Designing a nanobody against a YCII-related protein

The nanobody covers a patch of helix, loop and strand where acidic side chains lie beside hydrophobic ones. This surface belongs to the target, a YCII-related domain-containing protein from an Actinomycetes bacterium.

Target sequence: MTVTEPCYVAECTYAKDAAAKRAPFREAHLARVGMLSDEGALLLAGAFDDMSASLLVFAVESKEAVAAIIETDVYWKNKVWTSYKIRRLNRVVLEDR

Starting nanobody: QVQLVESGGGLVQAGGSLRLSCAASGRTFRILAVGWFRQAPGKERESVAAIRTRGGTTHYADSVKGRFTISRDNSKNTVYLQMNSLKPEDTAVYYCAAAVRYYYRQGVKYEYWGQGTQVTVSS

Co-folded model of the target and the binder:
Amino acid sequence: MTVTEPCYVAECTYAKDAAAKRAPFREAHLARVGMLSDEGALLLAGAFDDMSASLLVFAVESKEAVAAIIETDVYWKNKVWTSYKIRRLNRVVLEDR
Amino acid sequence: QVQLVESGGGLVQAGGSLRLSCAASGRTFRILAVGWFRQAPGKERESVAAIRTRGGTTHYADSVKGRFTISRDNSKNTVYLQMNSLKPEDTAVYYCAAAVRYYYRQGVKYEYWGQGTQVTVSS
């Protein structure tokens, strides 16, 4: 039986010089990503190969919650990310249970 | 969407042991955490122990640390509370509860609750 559930997909645009700009903050950023994943808030995180953006998939209550998580990230605070957009997605649940 | 059923309560002498079970059914893939709570007559409901389904991290109230152990079976549909060295002050109705959503700033919120199982510890 195929099951779907809502989630939020955030695309966070990198600054032009993000590869260099993120270096001092990357360890802290990835630690937070790990914590959010362990808590069940974050289903997927990554950066596109061309360094254009990060893609983050959240299982949280609202777009407002996603925005708050993004805006408290060291990448946002230090302008590694310059903008973001958030879309709601009905994801297919693929986890074996 | 998630149903929880507790079992394993009963009457036990001080110093004894009981093992509570919390069986989950329904959309169990959504469960992020299971907690045990208890409520004694005339008291507020209090957290006893919790386990996260991802990573298996456990938390305990100070009053039960070293005596109680929360665990989850390999099927991931049943959570246990092993209660050792029981004291009369552990007498309460014990509830299991499940969280299926992470809330920013609050973390998990327990939204699904079982009916409860009575634990009575006699002197």

All structures and outcomes here come from computed predictions, not measurements. Residues are numbered sequentially along each chain, without an antibody scheme, and belong to the nanobody unless marked as the target's. Each mutant is made from, and compared with, the baseline, meaning the best design so far.

1. R52 in CDR2 lies against target E39 and forms a salt bridge with it. Is the binder improved by R52→Y? Result: It appears not; predicted binding hardly changes, and R52 stays. Tyrosine still touches target E39, which suggests that the charge pair is dispensable.

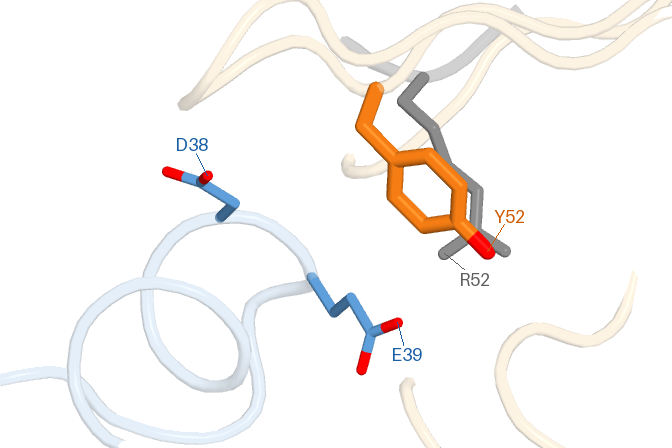
R52→Y beside target D38 and E39, with the old side chain gray, the new one orange and target residues blue. Each close-up shows one of several predicted models, with close polar atoms joined by dashes; a bond that most other predictions lack is treated as absent in the text.

2. L32 in CDR1 touches target G40, while Y102 in CDR3 rests on target E39 and A41. Does L32→R + Y102→G strengthen the modelled hold? Result: No, predicted binding weakens, and neither replacement is kept. The mutant cannot be placed reliably. Either the lost ring or the added charge could be responsible.

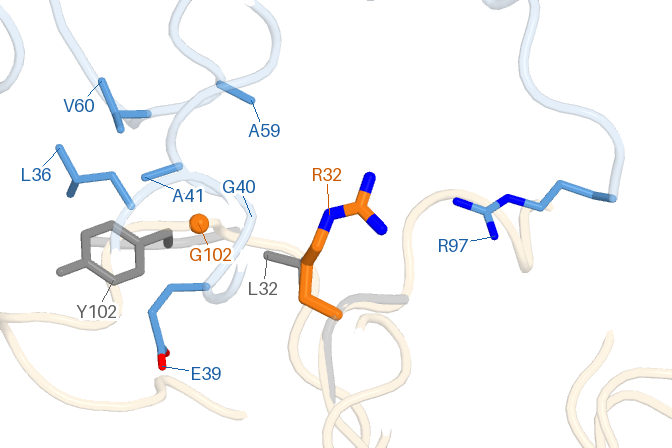
L32→R + Y102→G laid onto the earlier pose, near target residues including E39, G40 and A41.

3. F29 in CDR1 contacts target V3 and V93, and L32 meets target G40. Does the F29→P + L32→P mutant lose predicted affinity? Result: Yes, computed affinity falls, and the baseline stands. No dependable pose emerges. Prolines restrict the backbone and may distort CDR1, though their separate effects are unknown.

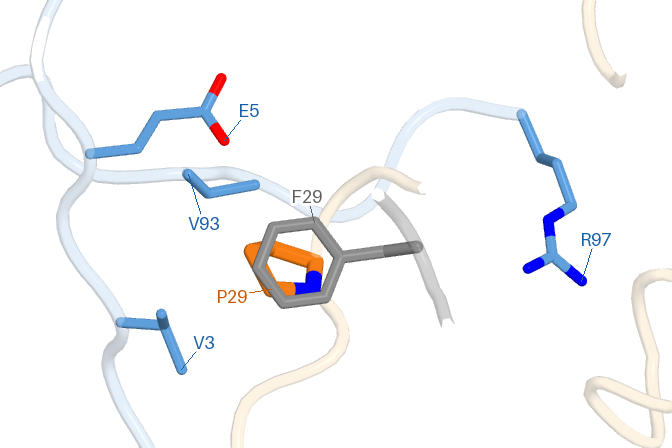
F29→P with target V3, E5, V93 and R97.

4. R52 pairs with target E39, and Y103 in CDR3 leans on target E61. Does R52→Y + Y103→G undermine what the baseline does well? Result: Yes, predicted binding suffers, and the pair is dropped. The binding geometry is uncertain. Since R52→Y alone is neutral, the likelier cause is glycine, which removes a ring and may loosen CDR3.

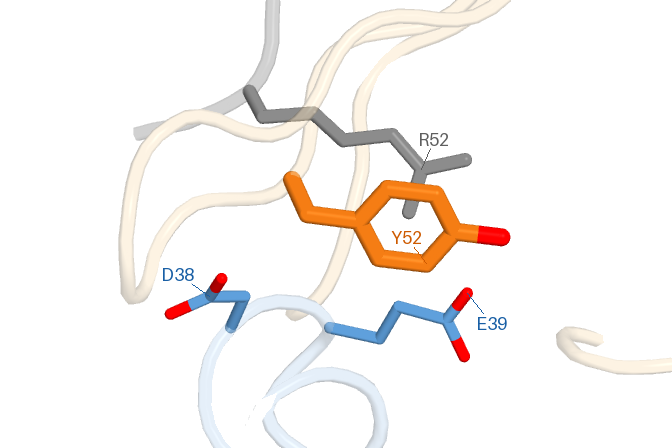
R52→Y near target D38 and E39.

5. Y102 touches target E39 and A41. If you try Y102→W, what do you anticipate? Result: A predicted improvement, and W102 enters the baseline. Tryptophan keeps those contacts and reaches target L36, V60 and I69, while F29 adds contact with target E5. The larger ring probably covers this hydrophobic patch more fully.

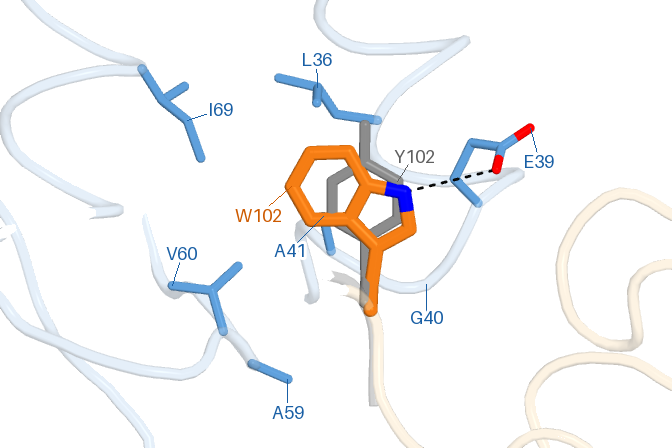
Y102→W among target residues including L36, E39, A41, V60 and I69.

6. F29 now lies against target V3, E5 and V93. Is the binder improved by F29→L? Result: Apparently not; computed binding is about the same, so F29 remains. Leucine makes no lasting contact, and W102 loses target I69. R30 gains a hydrogen bond to the backbone of target G40 but approaches the similarly charged target R91. The contacts of F29 seem either minor or replaceable.

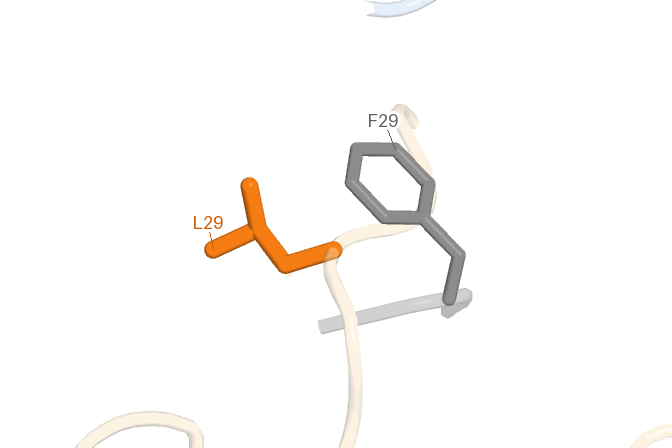
F29→L, with the old binder laid onto the new pose.

7. W102 spans target L36, E39, A41, V60 and I69. Does W102→G strengthen the modelled hold? Result: No, predicted binding gets far weaker, and W102 stays. No trustworthy pose is found. With no side chain, glycine presumably leaves the hydrophobic patch uncovered.

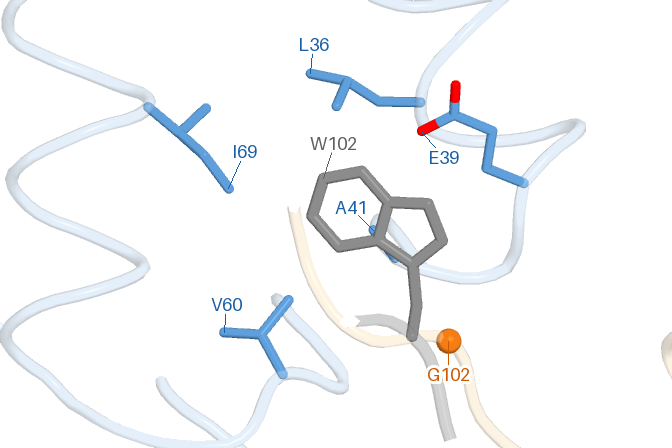
W102→G with target L36, E39, A41, V60 and I69.

8. R101 in CDR3 has no consistent contact with the target. Does the R101→M mutant lose predicted affinity? Result: No, it is predicted to gain affinity and becomes the baseline. Methionine settles against target V60 and E61. Its flexible, nonpolar side chain probably suits the valine better than a charged arginine does.

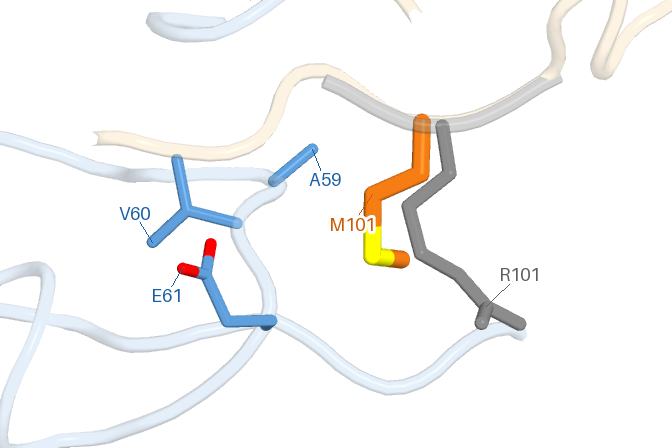
R101→M beside target A59, V60 and E61.

9. L32 touches target G40, and R52 retains its salt bridge to target E39. Does L32→I + R52→T undermine the baseline? Result: No, predicted binding improves, and both replacements carry forward. I32 still meets target G40, while T52 touches and hydrogen-bonds to target D38. T57 and the backbone of G55 also bond to that aspartate, and V108 reaches target E39. R27 loses a salt bridge to target E5, and M101 loses target E61. Small polar groups gathering around the aspartate may explain the gain, but neither replacement is tested alone.

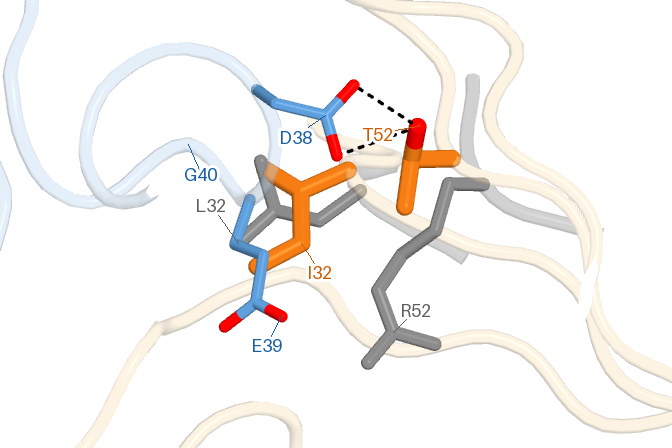
L32→I + R52→T with target D38, E39 and G40.

10. W102 covers its hydrophobic patch and now also hydrogen-bonds to target E39. What do you expect from W102→R? Result: A steep decline in predicted binding, so tryptophan is retained. The mutant has no reliable placement. Arginine might pair with a glutamate, but its charge is probably unwelcome among target L36, V60 and I69.

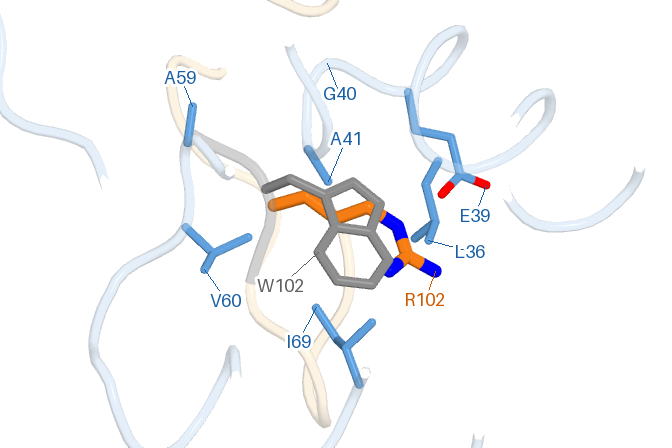
W102→R among target residues including L36, E39, V60 and I69.

11. T57 in CDR2 hydrogen-bonds to target D38. Is the binder improved by T57→D? Result: It appears not; predicted binding worsens, and T57 stays. The new aspartate sits close to target D38, T52 loses its contacts there, and R54 loses a hydrogen bond to the backbone of target S37. R27 regains its salt bridge to target E5, but repulsion between the aspartates likely outweighs it.

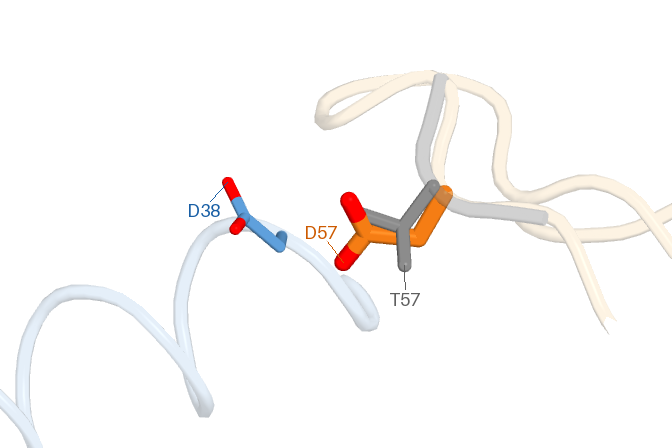
T57→D next to target D38.

12. Y103 rests against target E61. Does Y103→Q strengthen the modelled hold? Result: No, computed binding gets weaker, and Y103 remains. Glutamine still touches target E61, but R54 loses its bond to the backbone of target S37, and V108 leaves target E39. The ring may help position the binder, which would also fit the earlier glycine result at this position.

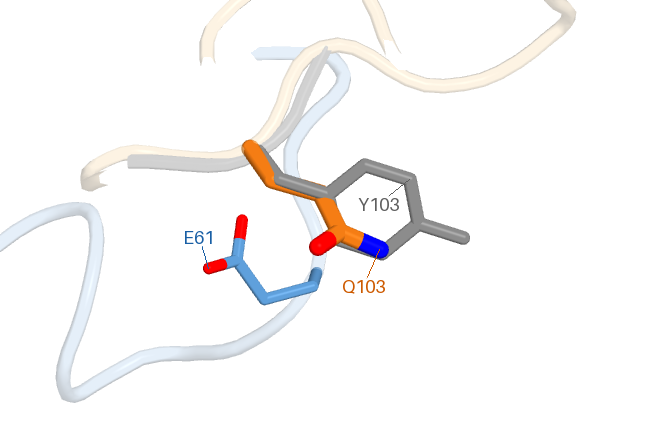
Y103→Q next to target E61.

13. I32 sits against target G40. Does the I32→K mutant lose predicted affinity? Result: Yes, modelled affinity drops, and I32 is kept. Lysine preserves the contact and adds a hydrogen bond to the backbone of target G40. However, R30 loses its salt bridge to target E5, and V108 loses target E39. The new bond apparently cannot repay those losses.

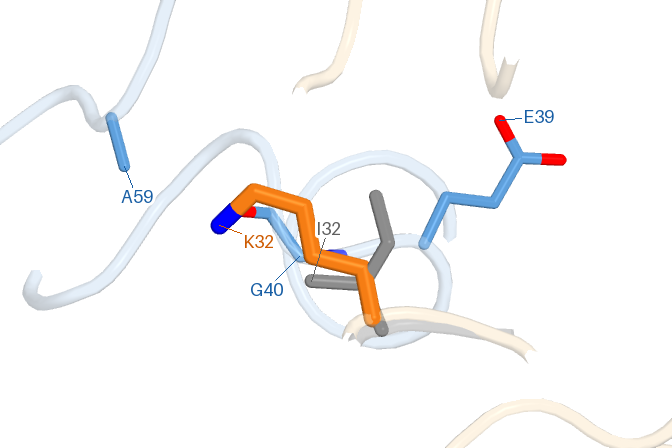
I32→K with target E39, G40 and A59.

14. W102 contacts target L36, A41, V60 and I69 and bonds to target E39. Does W102→L undermine the baseline? Result: Yes, predicted binding is far worse, and the replacement is discarded. No convincing pose appears. Hydrophobicity alone seems insufficient, as leucine lacks both the broad ring and the hydrogen-bond donor of tryptophan.

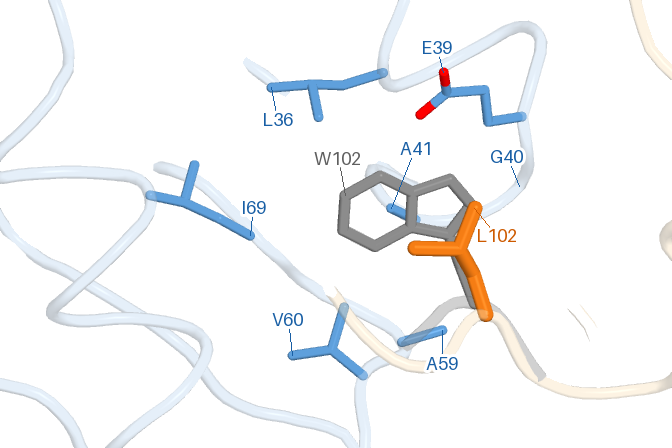
W102→L among target residues including L36, E39, A41, V60 and I69.

15. I32 meets target G40, and T52 touches and bonds to target D38. What do you anticipate from I32→L + T52→S? Result: A large predicted decline, leaving the baseline unchanged. The pose is too uncertain for contacts to explain it. Both replacements remove branching next to the backbone, so precise shape may matter at either site or both.

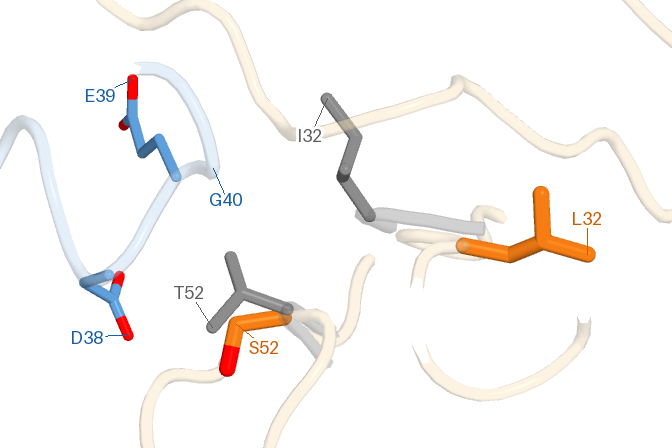
I32→L + T52→S laid onto the earlier pose, with target D38, E39 and G40.

16. T52 bonds to target D38, and V108 in CDR3 contacts target E39. Is the binder improved by T52→I + V108→L? Result: It appears not; predicted binding worsens greatly, and neither is kept. I52 touches target D38 and E39 without a hydrogen bond, and L108 only grazes target E39. I32 loses target G40, and R54 loses its bonds to target S37. New packing of R54, T57 and M101 against target L43, D38 and E61, respectively, does not compensate. The missing hydroxyl or added bulk at either site may shift the interface.

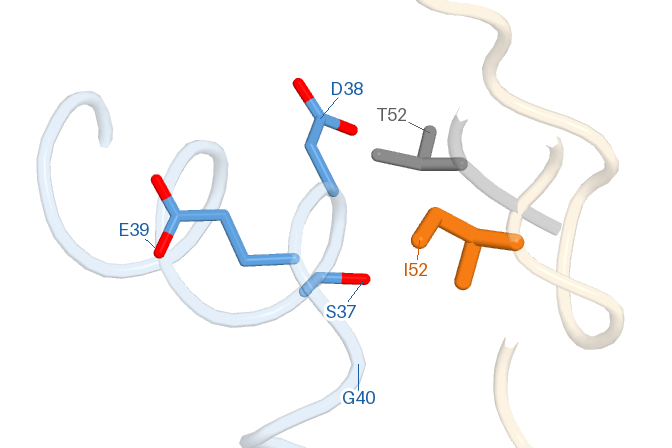
T52→I with target S37, D38, E39 and G40.

The best design overall carries L32→I + R52→T + R101→M + Y102→W. It is predicted to bind far better than the start, with moderate confidence in its modelled interface.

Final nanobody: QVQLVESGGGLVQAGGSLRLSCAASGRTFRIIAVGWFRQAPGKERESVAAITTRGGTTHYADSVKGRFTISRDNSKNTVYLQMNSLKPEDTAVYYCAAAVMWYYRQGVKYEYWGQGTQVTVSS

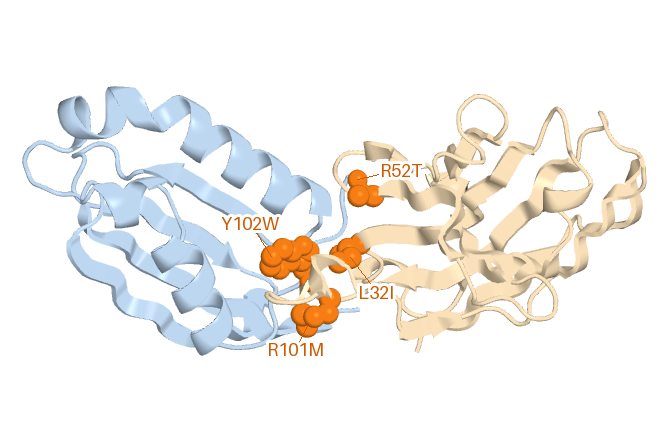
The final complex, with the target pale blue, the binder pale orange and side chains that differ from the start as orange spheres.

What does this target want? Above all, the predictions favor tryptophan at binder position 102, covering target L36, A41, V60 and I69 and bonding to target E39. Beside it, they favor nonpolar M101 against target V60 and aromatic Y103 against target E61. Y104, never varied, extends this surface to target A65, A68 and I69.

The predictions also favor I32 together with T52, placing a branched hydrophobic side chain at target G40 and letting T52, T57 and the G55 backbone hydrogen-bond to target D38. Position 29 tolerates leucine. They disfavor small, aliphatic or positively charged replacements at 102, a negative charge at 57, lysine at 32, loss of the ring at 103 and paired prolines in CDR1. Even conservative double replacements involving T52 carry a large predicted cost.